# Side-chain substitutions in a minibinder against a Chloroflexota histidine phosphatase family protein

The target is a histidine phosphatase family protein from Chloroflexota, and the sequence used may be one domain of it. Its binding site is made mostly of loops, with parts of several helices and a strand, and mixes aromatic, aliphatic and charged side chains. All structures and effects described here come from computational prediction, and none has been confirmed by experiment.

Target sequence: MKHLIVVRHSVSQQEPGKSSHEWGLTDEGRARLTLLAEQVEKYKLTHIYAGPEPKMELTGQGLAAALGVACTTDNHLHETRRDTAPYFEDVDQFREAIKAAIDEPHALLYGEETFDDAYERVDTRIAELASIHEGQSFGVVTGGTVIALFVNRKAGLDTYKVWRSLRMPCYAVFTLPDLAFVELVTAPFKR

Starting binder sequence: MEDDEDRKGAIQAVIKALQKVKEKISASEEFDEDIESELKFLFSLLKELDPDKYQFYLYNFFL

Modelled complex:
């Protein structure tokens, strides 16, 4: 049985004066990649693809190095776009906006793409990568919102509950080539 | 000038505290009401100190 591992990037380092697209990983976030590699080594991944954000690239590079495989940056594996996101009064209003976009995934309520568009972008690219890696297992590194959308559409898991539950890093497992859901590991390590 | 340095120092302290909360949440298996309250309090402080940084960090905290 071959598998796709969909990884949420590890803990990003908040760097004042830099765009969030330029933020790397914390020391703790890098250390967690060893634990992640130990948990997914049984899937015998042959390649890691990482979204273009630094936290995704660094997660993918660290995971790939620990597994002894190559890592390739893939521009389609980015998080839901948020450059034009509106002002929110507080954390609760931000979470309500995410929930609203989940509930109305065809509407442009948040950022520059609908949640339907974000799902289709990642799903299309994963299908292309699966064709390239026919008969092989591989991993992709992306963002938590994308993962929540993907597991909802593939397995019917509640998108908002998943979105709230994902830790950094974490992963979901699917069979290849059918993309049948196997498991969601929201917290692959303990404090 | 002194108030400006105090404000910059307070902003840095809140951002640093948010980073620690982010690491705690990212490792926690269970919901913690005390951590959630701390998170909301820190963002309310950042909003008062620097509304632009507040907006920026709010989006990027959860993503």
């Amino acid at each position: 049985m071959k598998h796709l591992i969909v990884v949420r990037h590890s803990v990003s380092q908040q760097e004042p004066g830099k765009s969030s697209h330029e933020w790397g990983l914390t020391d703790e976030g890098r250390a967690r990649l060893t634990l992640l590699a130990e948990q997914v080594e049984k899937y015998k991944l042959t390649h890691i693809y990482a979204g273009p954000e630094p936290k995704m690239e660094l997660t993918g590079q660290g995971l790939a190095a620990a597994l002894g495989v190559a890592c390739t940056t893939d521009n389609h594996l980015h998080e839901t776009r948020r450059d034009t996101a509106p002002y929110f009064e507080d954390v609760d209003q931000f979470r309500e906006a995410i929930k609203a976009a989940i509930d109305e995934p065809h509407a442009l309520l948040y950022g520059e793409e609908t949640f339907d568009d974000a799902y289709e972008r990642v799903d299309t690219r994963i299908a292309e990568l699966a064709s390239i890696h026919e008969g092989q297992s591989f991993g992709v590194v992306t963002g938590g919102t994308v993962i929540a959308l993907f597991v909802n559409r593939k397995a019917g898991l509640d998108t908002y509950k998943v979105w709230r539950s994902l830790r950094m890093p974490c992963y979901a497992v699917f069979t290849l080539p059918d993309l049948a859901f196997v498991e969601l590991v929201t917290a692959p390590f303990k404090r | 000038m002194e108030d400006d340095e105090d404000r910059k120092g307070a902003i840095q302290a809140v951002i640093k505290a948010l980073q620690k909360v982010k690491e705690k949440i990212s490792a926690s298996e269970e919901f913690d009401e005390d951590i959630e309250s701390e998170l909301k309090f820190l963002f309310s402080l950042l909003k008062e100190l620097d509304p632009d940084k507040y907006q920026f960090y709010l989006y990027n905290f959860f993503l």

The binder has 63 residues in three helices. Helix 1 runs past target S12, Q14, R32 and M168, and helix 2 faces target V91, D92 and R95. Helix 3 lies among target W23, Y87, F88 and F94, and the binder's C-terminal backbone reaches target R8 and H9. Each mutant is built on the current lead, initially the starting design, and compared with it.

## L18->F

L18->F, in binder helix 1, is expected to reduce affinity. The leucine only grazes target Q14, and the phenylalanine finds no stable partner. Its binder neighbor Q19 loses hydrogen bonds to the target S12 backbone and to both the backbone and side chain of Q14. The larger ring may disturb this polar patch while adding no packing of its own.

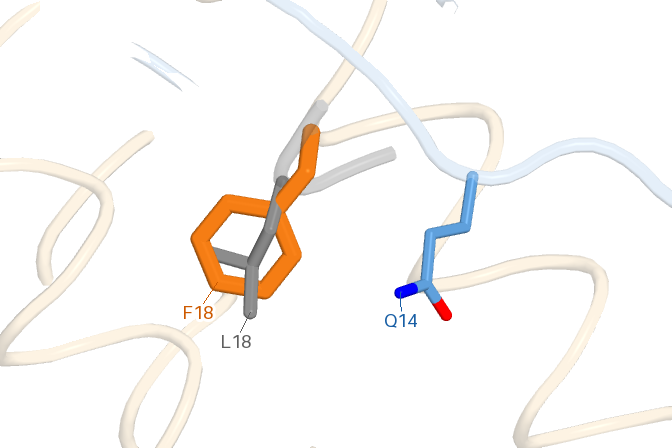
Binder L18->F near target Q14, with the old side chain in gray, the new one in orange and target residues in blue. Only one of the repeated predictions is pictured each time, with dashes for its possible hydrogen bonds; some don't hold up in repeat predictions, and the text doesn't count them.

## K40->M

In helix 2, K40->M is also expected to reduce affinity. The lysine rests against target V91 and forms a salt bridge with target D92, although it lies near the like charge of target R95. Methionine keeps the V91 contact and removes both charge interactions. The salt bridge appears to be worth more than the repulsion costs.

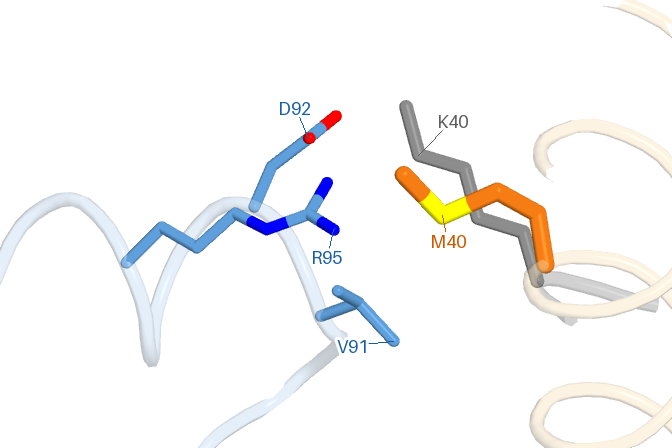
Binder K40->M with target V91, D92 and R95.

## E36->K

The charge reversal E36->K, in helix 2, is expected to reduce affinity sharply. The glutamate pairs with target R95, whereas the lysine holds no lasting target contact. Helix 1 is affected too: binder Q19 loses contacts with target Q14, and binder S26 loses its backbone-to-backbone hydrogen bond with target M168. Exchanging attraction to R95 for possible repulsion probably unsettles the binder well beyond this position.

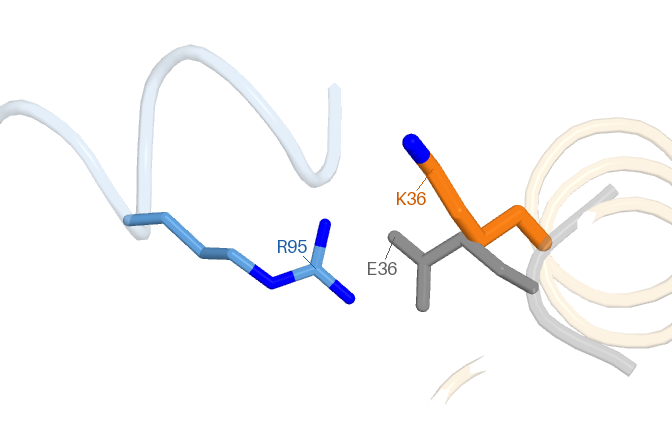
Binder E36->K with target R95.

## Y54->K

With Y54->K, in helix 3, expected affinity is about unchanged. The tyrosine packs against target Y87 and F88 and hydrogen-bonds to the target backbone at F88, E89 and D90. Lysine retains the Y87 packing and the F88 backbone bond, and adds a hydrogen bond to Y87. Binder K47 loses its bond to the target E89 backbone, while binder A27 and L39 gain contacts with target F189 and V91, respectively. A long chain with a polar tip seems able to stand in for the ring, but tyrosine is retained.

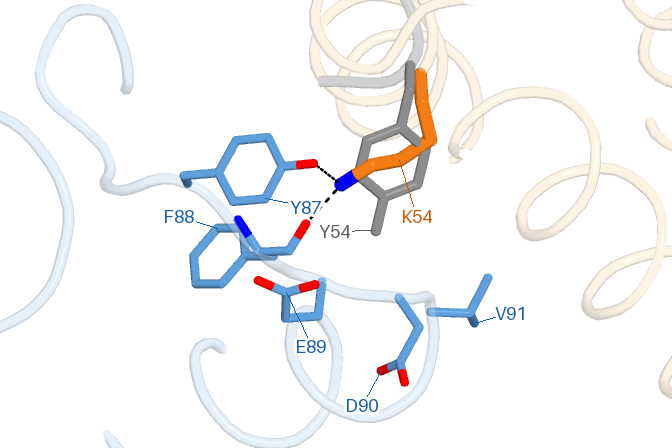
Binder Y54->K beside target residues Y87 through V91.

## Y57->F

Y57->F, in helix 3, has no appreciable effect on predicted affinity. Both rings lie against target Q14 and W23. The phenylalanine also touches target P16, as does binder K53 in this mutant. The hydroxyl appears dispensable, and the current lead stays as it is.

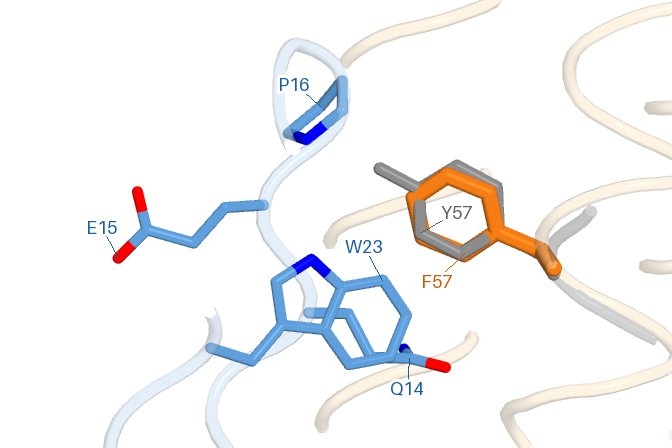
Binder Y57->F with target Q14, P16 and W23.

## L63->H

At the C-terminus, L63->H is expected to leave affinity much the same. Either residue hydrogen-bonds through its backbone to target H9 and packs against target R82. Histidine adds a contact with target E79, and binder Q19 gains one with target Q13, without a net benefit. The tolerance may reflect an anchoring bond that needs no particular side chain. Leucine stays.

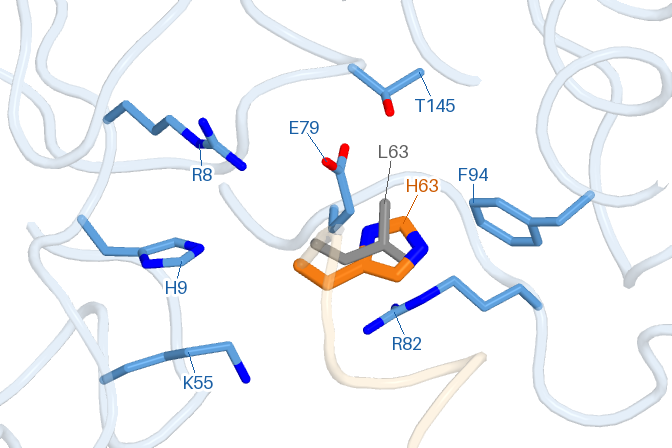
Binder L63->H with target residues including H9, E79 and R82.

## L39->F

Reduced affinity is expected from L39->F in helix 2. The leucine is only marginally in contact with target R95, and the phenylalanine reaches target V91. However, binder S26 loses its backbone bond with target M168. The added bulk may shift the helices enough to trade a hydrogen bond in helix 1 for a less useful nonpolar contact.

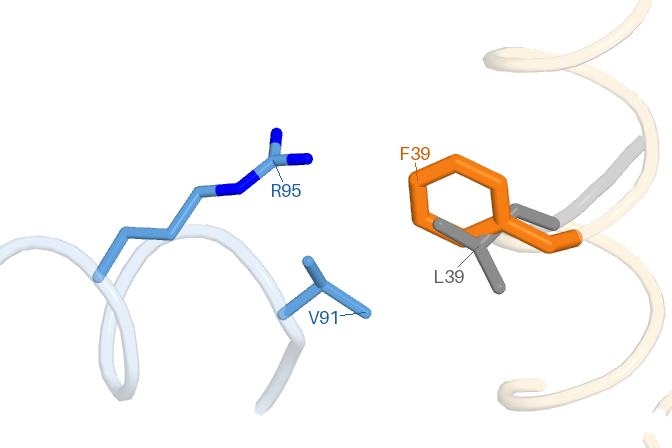
Binder L39->F with target V91 and R95.

## E23->Q and N60->Y

Together, E23->Q in helix 1 and N60->Y in helix 3 are expected to reduce affinity. The backbone of E23 hydrogen-bonds to target R32, but Q23 only brushes target V11, T26 and R32. N60 bonds to target S20 and packs against S20 and W23. Tyrosine keeps the W23 contact, bonds to target S12 instead, and reaches target Q14 and K55.

Binder Q19 also loses a hydrogen bond to target Q14, and binder S26 loses its bonds to target R32 and M168. Loosening of helix 1 is a plausible cause of the decline, which cannot be assigned to either substitution alone.

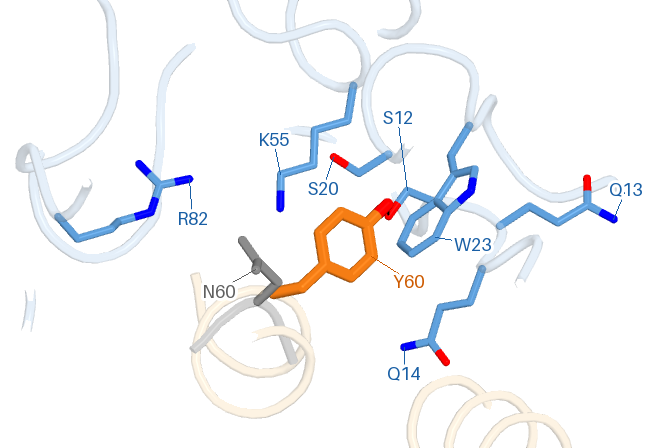
Binder N60->Y with target residues including S12, Q14, S20, W23 and K55.

## Q19->N and F56->H

The combination of Q19->N in helix 1 and F56->H in helix 3 is expected to enhance affinity. Q19 hydrogen-bonds to the target Q14 side chain and the S12 and Q14 backbones. The shorter asparagine keeps the Q14 backbone bond and packs against Q13 and Q14, while binder K22 takes up bonding to the S12 backbone and touches target V11.

F56 lies against target S19, S20 and W23. Histidine preserves the W23 packing and hydrogen-bonds to S20, which binder N60 releases. Binder L63 gains target F94, and binder F62 loses target W163. A ring that can hydrogen-bond plausibly suits a surface of serine and tryptophan, though the contributions of the substitutions cannot be separated. Both enter the current lead.

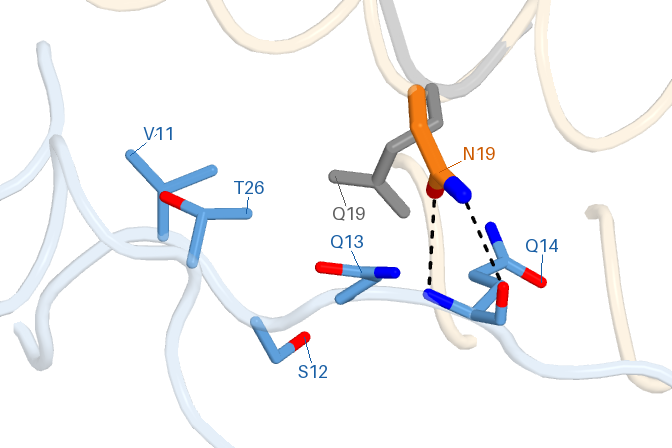
Binder Q19->N with target residues including S12, Q13 and Q14.

## Y57->F with N19 and H56 present

In this background, Y57->F again leaves expected affinity essentially level. The ring still packs against target Q14 and W23. A hydrogen bond from the backbone of binder residue 57 to Q14 disappears, and binder K53 gains target P16. This supports the inference that the ring matters more than its hydroxyl. Tyrosine is kept.

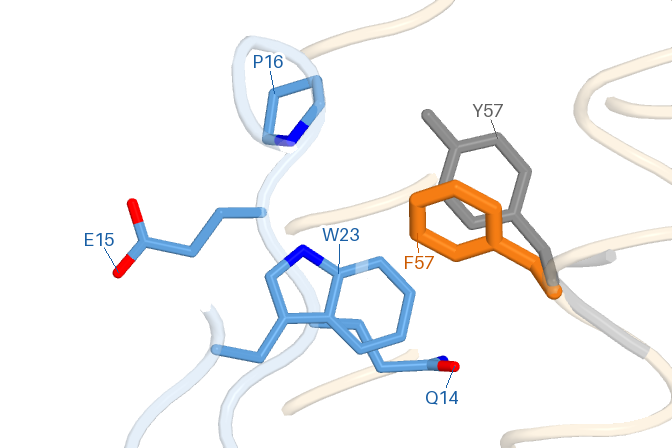
Binder Y57->F with target Q14, E15, P16 and W23.

## F43->N

F43->N, in helix 2, is expected to reduce affinity greatly. Both side chains touch target V91, but a small polar amide is a poor replacement for a ring against valine. In helix 1, binder S26 loses both its packing and its backbone bond with target M168, and binder E23 shifts its packing from target T26 to E28. These distant changes suggest that F43 also helps hold the binder's helices in position.

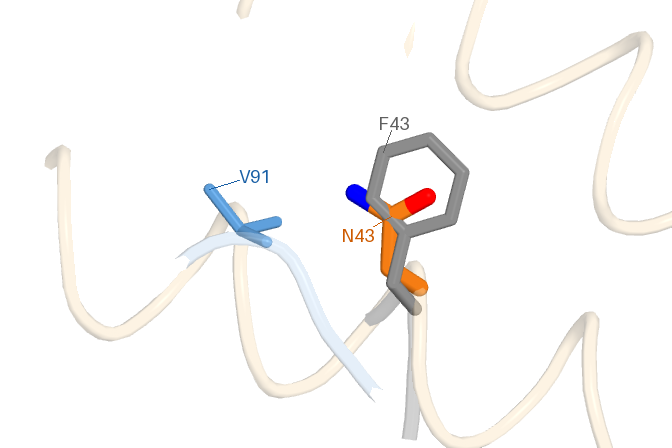
Binder F43->N with target V91.

## L58->A

A large reduction in affinity is expected for L58->A in helix 3. The leucine packs against target F88 and F94, while alanine reaches only F88. Binder L63 also loses F94, and the backbone bond between binder S26 and target M168 breaks. New contacts from binder Y59 to target Y110 and from L63 to target E79 do not compensate. The truncation probably leaves a gap in this hydrophobic cluster.

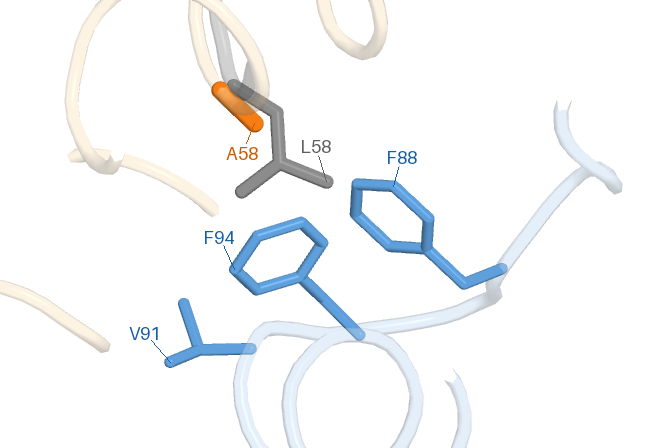
Binder L58->A with target F88, V91 and F94.

## S26->F

Near the end of helix 1, S26->F is expected to enhance affinity. The serine hydrogen-bonds to target R32 and packs against target M168. Phenylalanine bonds to R32 through its backbone instead, keeps the backbone bond with M168, and spreads its packing over R167 and M168. Methionine and the aliphatic stem of arginine offer a suitable surface for a ring, which may explain the gain.

Binder I25 loses its backbone bond to target R167, but the binder A27 backbone gains one to target K190. Binder E23 and L39 add contacts with target E28 and V91, respectively. F26 joins the current lead.

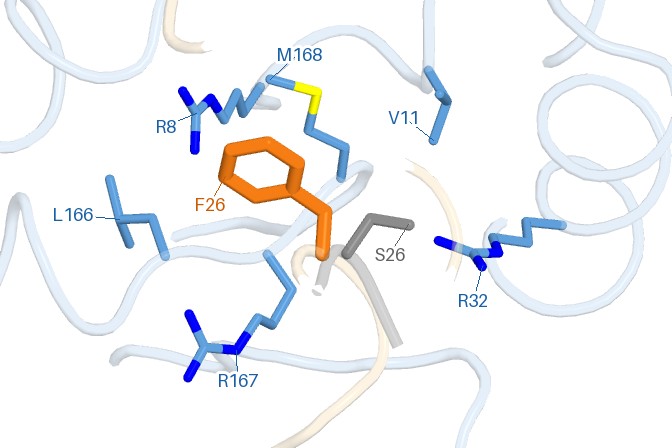
Binder S26->F with target residues including R32, R167 and M168.

## K22->A

K22->A, in helix 1, is expected to enhance affinity. The lysine packs against target V11 and M168 and hydrogen-bonds to the side chain and backbone of target S12, whereas alanine scarcely reaches V11. Binder N60 now bonds to S12, binder I11 touches target P16, and the I25 backbone regains target R167. Binder L58 loses target V91, and the L63 backbone loses a bond to target K55.

The lost lysine contacts do not explain the improvement. A small, helix-favoring residue may let helix 1 settle better against the target. A22 is carried forward.

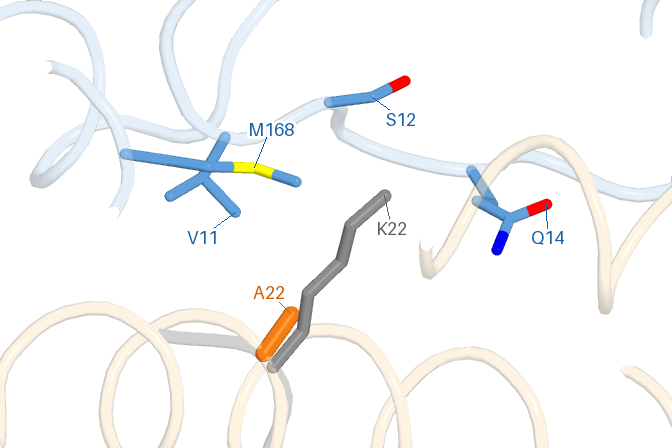
Binder K22->A with target V11, S12, Q14 and M168.

## E23->D

No real change in affinity is expected from E23->D in helix 1. Both acids hydrogen-bond to target T26, pack against T26 and E28, and bond through the backbone to target R32. The shorter side chain evidently reaches the same partners, and glutamate is retained.

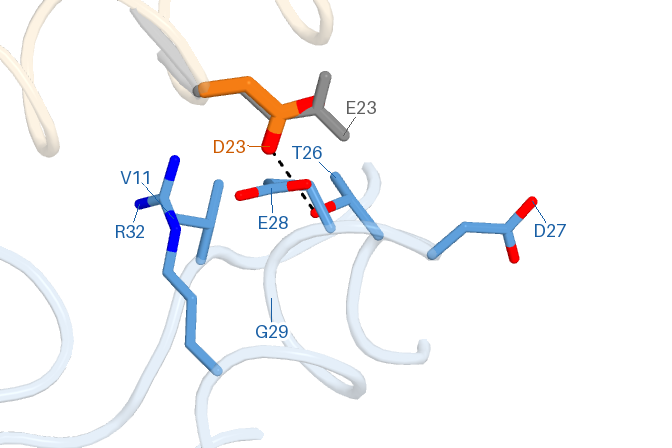
Binder E23->D with target residues including T26, E28 and R32.

## The final design

The best design overall carries Q19->N, K22->A, S26->F and F56->H. Its modelled interface is confident, and its predicted affinity is far higher than that of the starting design.

Final binder sequence: MEDDEDRKGAIQAVIKALNKVAEKIFASEEFDEDIESELKFLFSLLKELDPDKYQHYLYNFFL

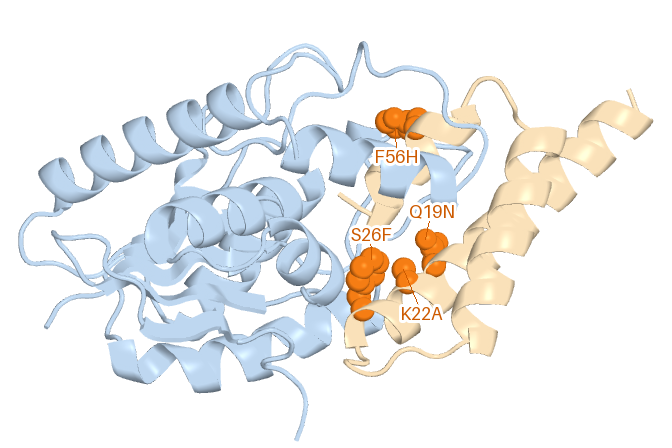
The whole final complex, with the target in pale blue, the binder in pale orange and the side chains that differ from the start as orange spheres.

## What the target favors in a binder

The predictions favor substantial hydrophobic side chains at binder positions 43 and 58, as in F43 against target V91 and L58 against target F88 and F94. They also favor complementary charges beside this cluster, with E36 opposite target R95 and K40 opposite target D92. In helix 1, they prefer an aromatic ring at 26 over target R167 and M168, and a small residue at 22. N19 and H56 are favored as a pair, hydrogen-bonding to the target Q14 backbone and S20, respectively.

Binder position 54 tolerates tyrosine or lysine, 57 tyrosine or phenylalanine, 63 leucine or histidine, and 23 either acid. The predictions disfavor a positive charge at 36, loss of the charge at 40, small side chains at 43 or 58, phenylalanine at 18 or 39, and the combination of Q23 and Y60. They also favor preserving the backbone hydrogen bond between binder residue 26 and target M168, which is lost in most mutants with reduced predicted affinity, even when the substitution lies on another helix.